The target is a P-II family nitrogen regulator from Nitrososphaerota: MAGEKMNLPFEVSYSEKPSKQSKGMKRLAVIVKPENLDSMISSLREMGLEATIYDVRGAGKEKQRVASGRGSGTSDLGYTTRKVVATVVKSDDVDQVVEKMKTALAGDKAVVMISQVDDLVMI

The starting binder is a nanobody (VHH): QLQLVESGGGLVQAGGSLRLSCTASGSSYSQGWFRQGPGKEREFVAYIEVVSGKTYYVDSVKGRFTISRDNAKNTLYLQMNSLKSEDTAVYYCAALASNFEEEFYWGKGTRVTVSS

Modelled complex:
């Protein structure tokens, strides 16, 4: 039985309209190597957290691999393939979710960007 | 589709105890129990957030009912103590499947009858 909305005396999900009151929500965006994507998504899914995935390139940390193995014309800018996995959580949940993210990385290091979210609205 | 199956209902004497279970086919963001008594609208009973473990109760059951989860079994529980005749209802398990959903998935319900 899906599709029934209930009014509750407490907030259990993000509101369907903008609010000027502080909701205490944070966006968590973790930058991971492609091989860590599936474990990261699985860990968030276990908590019922939906994620947005961005395909990105990192610059300035590793030398770019030789593009063809044949040669000339490779860039020395050092672009690397990465994924950003982003989700929105309650501020009180940030530490617990970050700990889950760390476990999903299995010892790899990653940067998590944490930013304020004013509102999350469904349209 | 998230599927929810309740169990553990039955007939119990006032002052007794009963434990309801709800098994979910997948992960949830938050889950809870609602009930519908004879001739009444469905009402909130207890709720739990998966990330924080924070719980919520309707005033009439505070101190008597305890909601909990077993994450390994993906199972939600409602421990009902000191049962009263007004607790007689069909109890429904409900869940939000993710933090982006506003509409609950519902089980078929399990009947609890409290006799005096």
């Amino acid at each position: 039985m899906a599709g029934e909305k209930m009014n509750l005396p407490f907030e259990v999900s993000y509101s369907e309209k903008p609010s000027k009151q502080s909701k205490g929500m944070k966006r968590l965006a973790v930058i991971v190597k492609p091989e860590n994507l599936d474990s990261m998504i699985s860990s968030l899914r276990e908590m019922g957290l939906e994620a947005t995935i961005y395909d990105v390139r990192g610059a300035g940390k590793e030398k770019q691999r030789v593009a063809s193995g044949r040669g000339s014309g490779t860039s020395d800018l050092g672009y690397t393939t990465r994924k950003v996995v982003a989700t929105v959580v309650k501020s009180d949940d940030v530490d617990q979710v970050v700990e889950k993210m760390k476990t999903a990385l299995a010892g790899d290091k990653a940067v998590v960007m944490i930013s304020q979210v004013d509102d999350l609205v469904m349209i | 589709q998230l599927q929810l199956v309740e169990s553990g209902g039955g007939l119990v004497q006032a002052g007794g105890s009963l434990r309801l279970s709800c098994t979910a086919s997948g992960s949830s963001y938050s889950q809870g129990w609602f009930r519908q008594g004879p001739g009444k609208e469905r009402e909130f009973v207890a709720y739990i957030e998966v990330v924080s473990g924070k719980t919520y109760y309707v005033d009439s059951v505070k101190g008597r009912f305890t909601i909990s989860r077993d994450n390994a079994k993906n199972t939600l529980y409602l421990q009902m103590n000191s049962l009263k005749s007004e607790d007689t209802a069909v109890y429904y398990c409900a869940a939000l499947a993710s933090n982006f959903e506003e509409e609950f998935y519902w089980g078929k319900g399990t009947r609890v009858t409290v006799s005096s």

The site centres on target residues E46 to E50, where a helix gives way to a loop, together with nearby V88, K90, D93 and L120. The nanobody meets this surface with S27 and Y29 of CDR1, E49 and V51 of CDR2, and S98 to F100 of CDR3. Its framework and the end of CDR3 lie against the target's N-terminal segment. Numbering runs sequentially along each chain and follows no antibody scheme.

All structures and effects described here are computed predictions, and no binding was measured. Each mutant is compared with the parent, the best design up to that point.

## Mutant 1: Y105V

Y105V is predicted to be strongly deleterious, so the starting design remains the parent. Binder Y105, at the end of CDR3, rests against target A2, whereas the valine mutant has no reliable bound structure. A short, branched side chain may cover this surface less well or disturb the base of the loop.

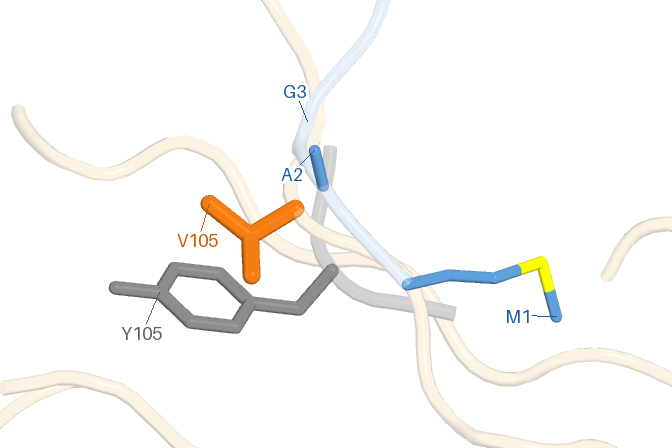
Y105V beside target M1, A2 and G3, with the old side chain in gray, the new one in orange and target residues in blue. The close-ups each come from a single predicted structure, whose polar contacts are dashed; some don't hold up in repeat predictions, and the text doesn't count them.

## Mutant 2: S98E

With S98E the modelled interaction gets weaker, and the edit is dropped. Binder S98 lies against target E50 and forms a hydrogen bond with it. The mutant's placement is uncertain, but glutamate would replace a small hydrogen bond donor with a negative charge next to another carboxylate, making repulsion a likely cause.

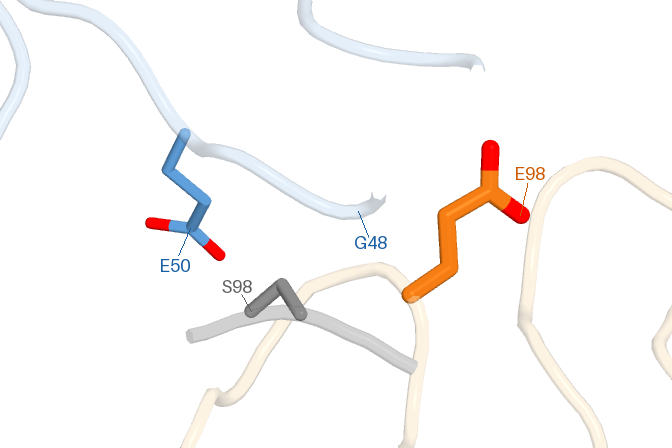
S98E overlaid on the parent's pose, with target G48 and E50.

## Mutant 3: F104L

F104L is predicted to be beneficial, and this mutant becomes the parent. Binder F104 touches target M6 and L8 and makes backbone hydrogen bonds with G3 and E4, of which leucine keeps only the G3 bond. Elsewhere, the salt bridge from binder R42 to target E4 disappears, along with some packing by binder L96 and S98.

In exchange, binder V50 meets target M47, binder N99 hydrogen-bonds to target T87, and binder F100 reaches target V88. A looser hold on the N-terminal segment may let the nanobody settle better on the central site.

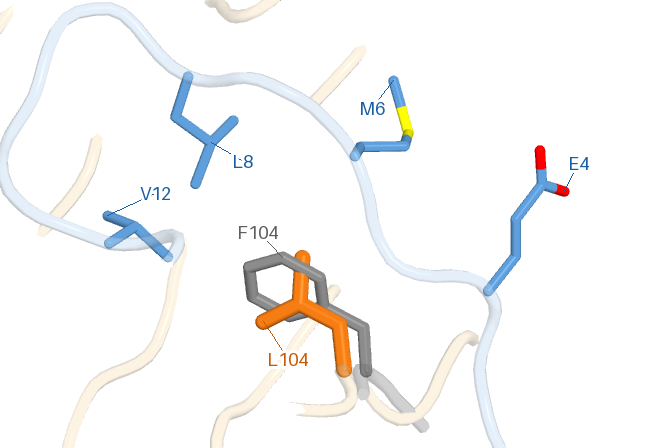
F104L with target E4, M6, L8 and V12.

## Mutant 4: S27D+Y29M

The pair S27D+Y29M makes the modelled interaction much weaker and is not kept. In the parent, binder S27 touches target E46 and hydrogen-bonds to the backbone of R45, while binder Y29 covers target G48 and L49. The mutant cannot be placed with confidence. An acid near target E46 and the loss of a ring could each contribute.

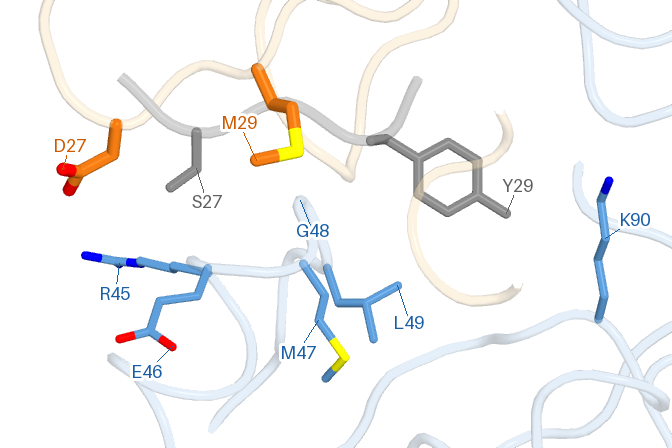
S27D+Y29M overlaid on the parent's pose, with target R45 to L49 and K90.

## Mutant 5: Y29K

Y29K is predicted to be highly deleterious, and tyrosine stays. The parent's ring lies over target G48 and L49, and no dependable pose emerges with lysine. Glycine leaves the backbone exposed, which probably suits a flat ring better than a flexible, charged chain.

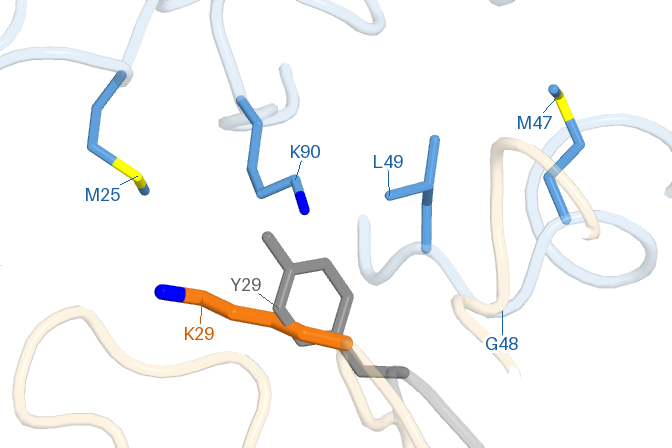
Y29K near target M47, G48, L49 and K90.

## Mutant 6: V51I+E102L

V51I+E102L is predicted to be neutral, leaving the parent unchanged. Binder I51 keeps valine's contacts with target M47, L49 and D93 and extends to Q96 and V97, although binder V50 loses target M47. Binder L102 touches target Y14 and M122, just as glutamate does. The edits may each matter little, or their effects may cancel.

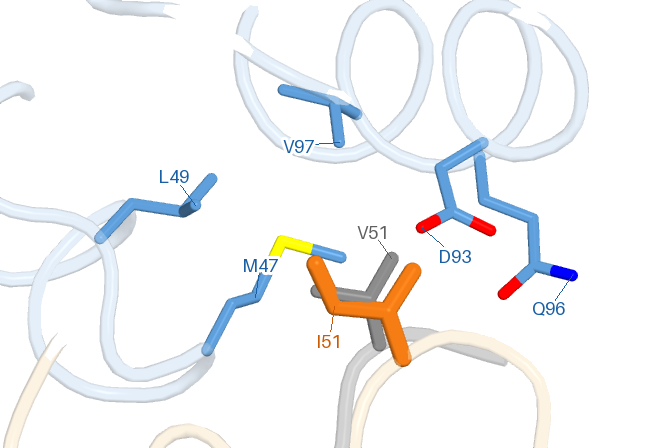
V51I among target M47, L49, D93, Q96 and V97.

## Mutant 7: N99L+E103N

The modelled interaction gets far weaker with N99L+E103N, and both edits are discarded. Binder N99 lies against target L49 and hydrogen-bonds to T87 and the backbones of G48, E50 and V88. Binder E103 only grazes target A2 and G3. The mutant has no well-defined pose. Leucine's side chain cannot form hydrogen bonds, making it the likelier cause, though the pair does not isolate it.

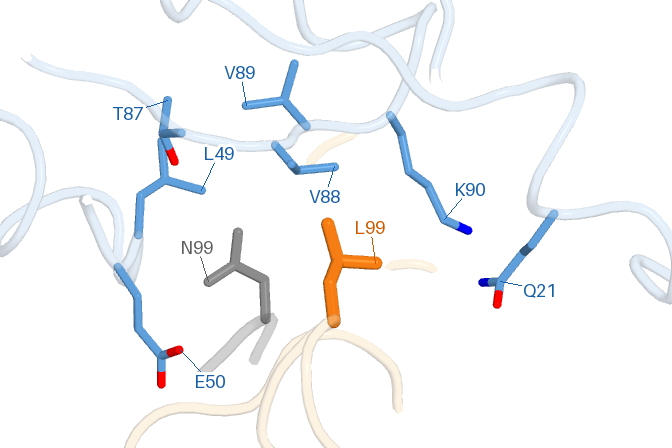
N99L with target L49, E50 and T87 to K90.

## Mutant 8: E102P

E102P is predicted to be severely deleterious and is set aside. Binder E102 sits against target Y14 and M122, while the proline mutant finds no convincing position. Since leucine was tolerated here alongside V51I, loss of charge is an unlikely explanation. Proline restricts the backbone and removes its amide hydrogen, which may distort CDR3.

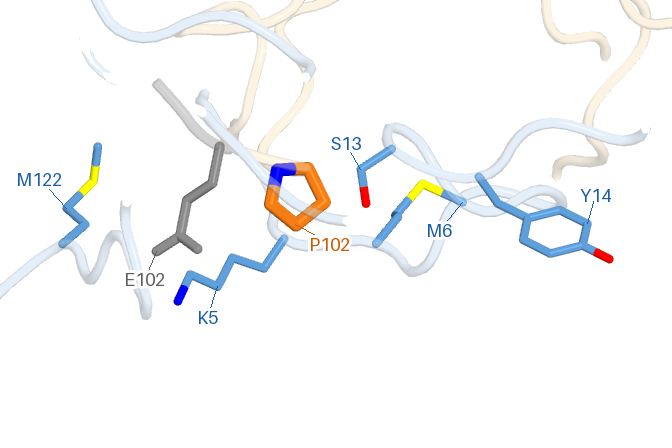
E102P near target K5, M6, S13, Y14 and M122.

## Mutant 9: N99Q

N99Q greatly weakens the modelled interaction, so the parent keeps asparagine. Glutamine offers the same amide on a chain longer by a methylene, yet gives no trustworthy complex. In this parent, the loop may be unable to absorb the extra length while maintaining hydrogen bonds to target E50, T87 and V88.

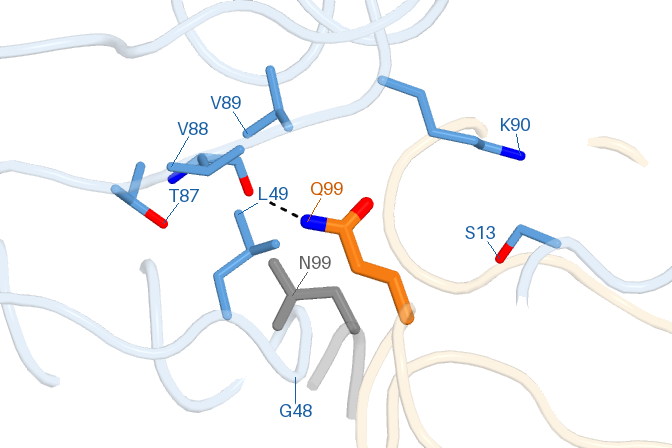
N99Q beside target G48, L49 and T87 to K90.

## Mutant 10: F100Y

With F100Y the modelled interaction gets stronger, and the edit joins F104L in the parent. Binder Y100 preserves the ring's contacts with target E50, V88 and L120 and adds a hydrogen bond to the V88 backbone. The hydroxyl probably accounts for the gain, satisfying a polar group on the target strand without sacrificing packing.

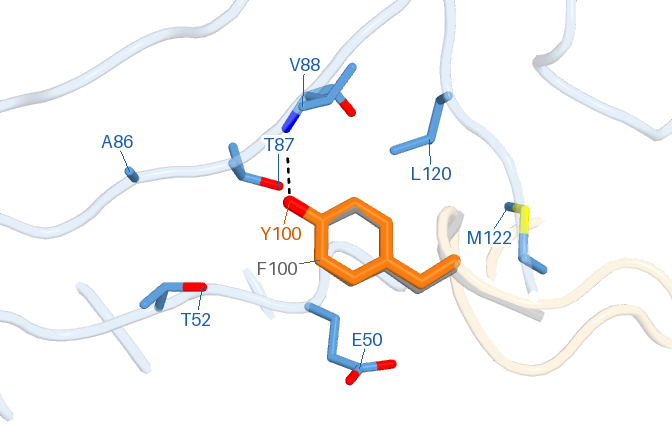
F100Y with target E50, A86 to V88, L120 and M122.

## Mutant 11: Y100I

Y100I is predicted to be strongly deleterious, and tyrosine is retained. Binder I100 still touches target E50 but loses V88 and L120, along with the hydrogen bond. Hydrophobicity alone seems insufficient here, as the position appears to need the reach and breadth of an aromatic ring.

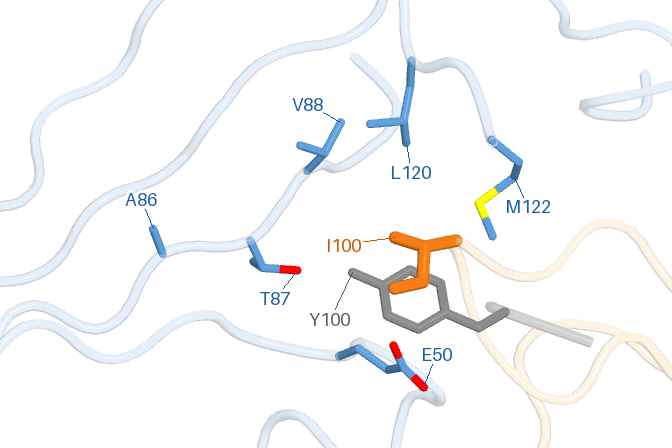
Y100I with target E50, A86 to V88, L120 and M122.

## Mutant 12: V51E+L104I

V51E+L104I leaves the modelled interaction much weaker, and neither edit is carried forward. In the parent, binder V51 contacts target M47 and D93 and its backbone hydrogen-bonds to Q96, while binder L104 merely brushes target E4. No reliable pose is found for the mutant. Glutamate beside target D93 is a plausible source of repulsion, but L104I may also contribute.

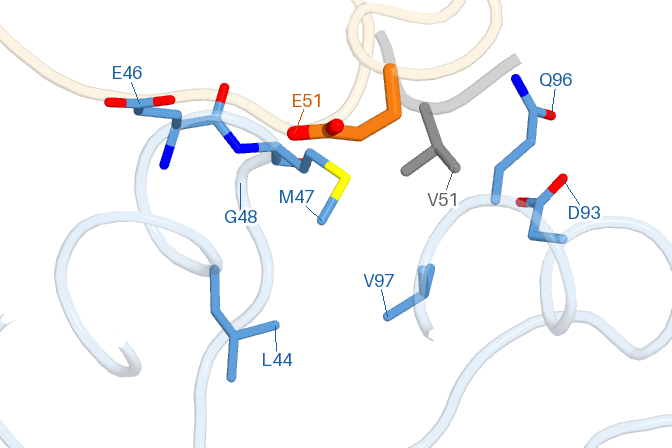
V51E overlaid on the parent's pose, with target E46, M47, D93, Q96 and V97.

## Mutant 13: V51I+L96R

V51I+L96R is predicted to be beneficial, and both edits enter the parent. Binder I51 spreads across target M47, L49, D93, Q96 and V97, a broader patch than valine covers. Binder R96 gives up leucine's contact with target V12 and only just reaches M122. Binder Y47 and V50 also lose contact with target V12 and M47, respectively.

Better filling at position 51 is a tempting explanation. However, V51I made the same contacts in neutral mutant 6, with another partner and parent, so neither edit can take the credit alone.

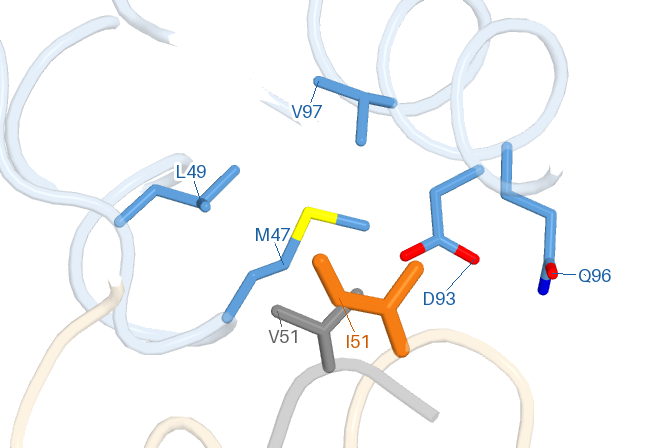
V51I surrounded by target M47, L49, D93, Q96 and V97.

## Mutant 14: N99F

The modelled interaction gets far weaker with N99F, which is rejected. The nanobody shifts, and binder F99 lies against target M25, V88, V89, K90 and L120. Its backbone bond to target G48 survives, but the hydrogen bonds to E50, T87 and V88 do not. Binder Y29 also leaves target L49. The new packing, even with added contacts to the target's N-terminal segment, apparently cannot replace the polar network.

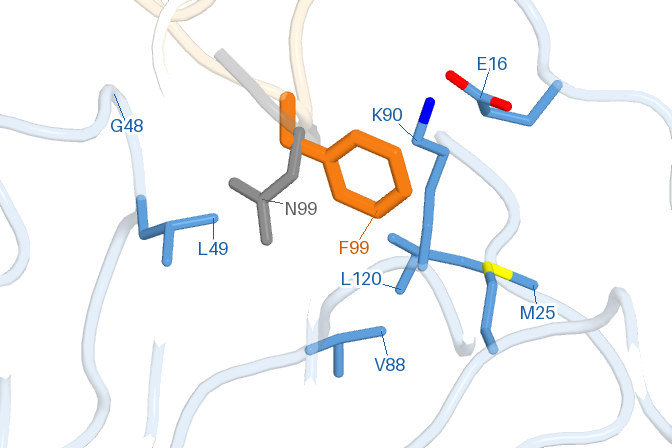
N99F among target M25, G48, L49, V88, K90 and L120.

## Mutant 15: N99I+E103W

N99I+E103W is predicted to be highly deleterious, and the parent stands. The mutant's binding mode is unresolved. Isoleucine removes the amide that links binder N99 to the target loop and strand, while tryptophan puts a bulky ring where binder E103 meets target K5. The first change fits earlier losses at position 99, but the two effects cannot be separated.

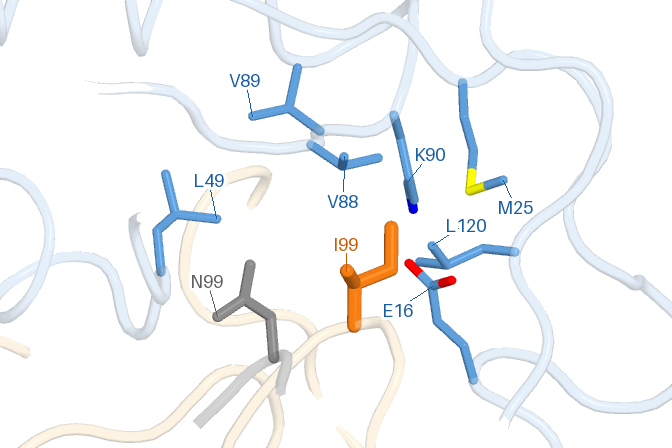
N99I near target M25, L49, V88 to K90 and L120.

## Mutant 16: I51Y+Y100N

Together, I51Y+Y100N sharply weaken the modelled interaction and are dropped. The mutant yields no credible placement. Tyrosine may be too large for the space that binder I51 fills between target M47 and V97. Asparagine is probably too short to span target E50, V88 and L120 as binder Y100 does. Either change could be responsible.

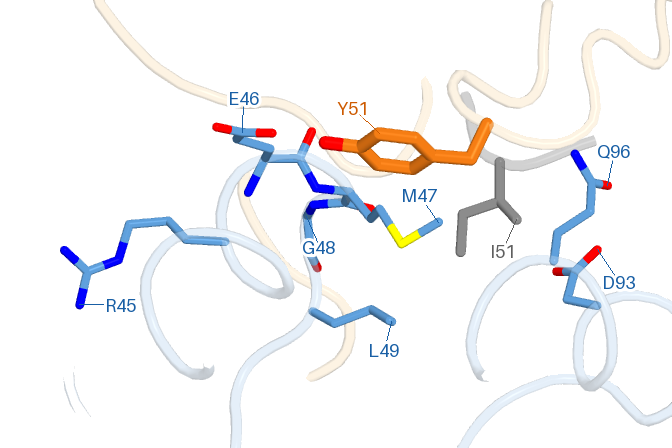
I51Y overlaid on the parent's pose, with target R45 to L49, D93 and Q96.

## Mutant 17: N99Q+E102R

N99Q+E102R is predicted to be about neutral, so the parent is kept. Binder Q99 loses the backbone bond to target G48 but retains the L49 contact and the hydrogen bonds to E50, T87 and V88. Binder R102 still touches target M122 and adds a salt bridge to E16. Elsewhere, the backbone of binder A97 bonds to target R45, and binder E49 is no longer close to the like-charged target D93.

Glutamine is therefore tolerated here, unlike in mutant 9. The salt bridge may compensate for it, or the edits acquired since then may help the loop accommodate it.

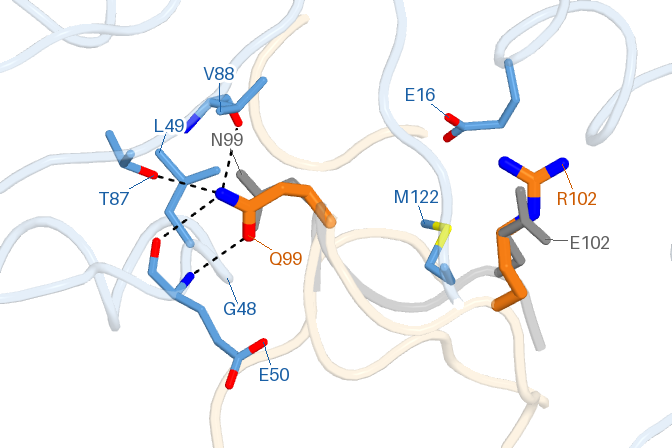
N99Q+E102R with target E16, G48 to E50, T87, V88 and M122.

## Mutant 18: Y29L

With Y29L the modelled interaction gets much weaker, and the edit is not adopted. Binder Y29 covers target G48 and L49, whereas the leucine mutant cannot be positioned reliably. As both lysine and leucine fare poorly, the shape of the ring probably matters more than simple hydrophobicity.

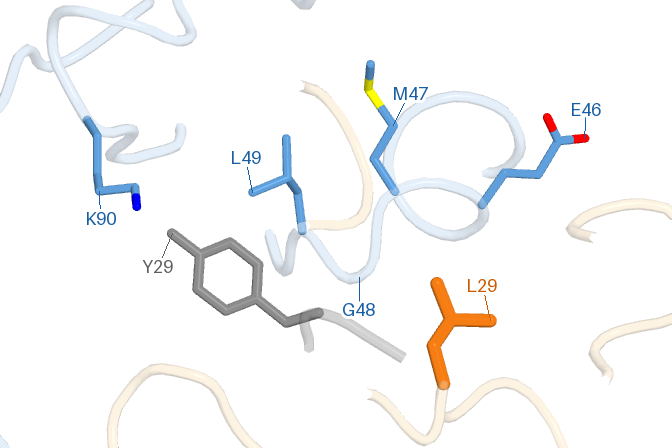
Y29L overlaid on the parent's pose, with target E46 to L49 and K90.

## The final design

The best design of the series is mutant 13, which carries V51I+L96R+F100Y+F104L: QLQLVESGGGLVQAGGSLRLSCTASGSSYSQGWFRQGPGKEREFVAYIEVISGKTYYVDSVKGRFTISRDNAKNTLYLQMNSLKSEDTAVYYCAARASNYEEELYWGKGTRVTVSS

Its modelled interaction is much stronger than that of the starting nanobody, although confidence in the predicted interface is only moderate.

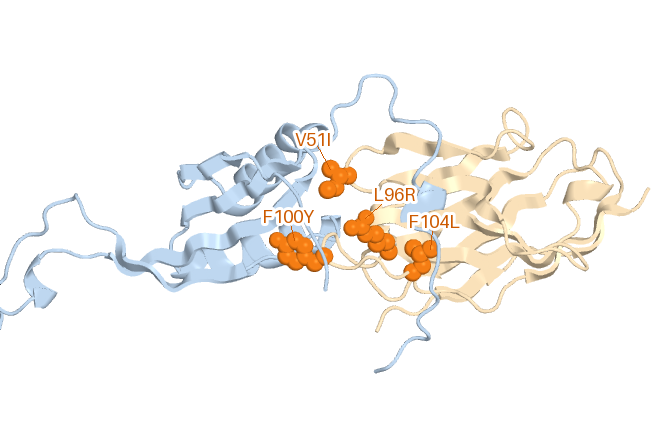
The final complex, with the target in pale blue, the binder in pale orange and the side chains that differ from the start as orange spheres.

The predictions favor a binder that holds the target's G48 to E50 loop and the neighbouring strand at T87 and V88. Binder position 99 does best with an amide that hydrogen-bonds to both, with asparagine the dependable choice and glutamine tolerated in only one setting. Position 100 favors an aromatic ring against target V88 and L120, preferably tyrosine, which also bonds to the backbone.

Around this core, the preferred binder has tyrosine at 29 over target G48 and L49, a small hydrogen bond donor at 98 beside target E50, and a branched aliphatic residue at 51 against target M47. Isoleucine at 51 is favored in combination with R96. Binder E49 supplies a salt bridge to target K90, though it was never varied. Several contacts with the target's N-terminal segment appear dispensable, and leucine is preferred to phenylalanine at binder position 104.

In the binder, the predictions argue against hydrophobic residues at 99, loss of the rings at 29, 100 or 105, proline at 102, and an acid at 98. Acids at 27 or 51 and a large ring at 51 also look unfavorable, although that evidence comes only from paired edits.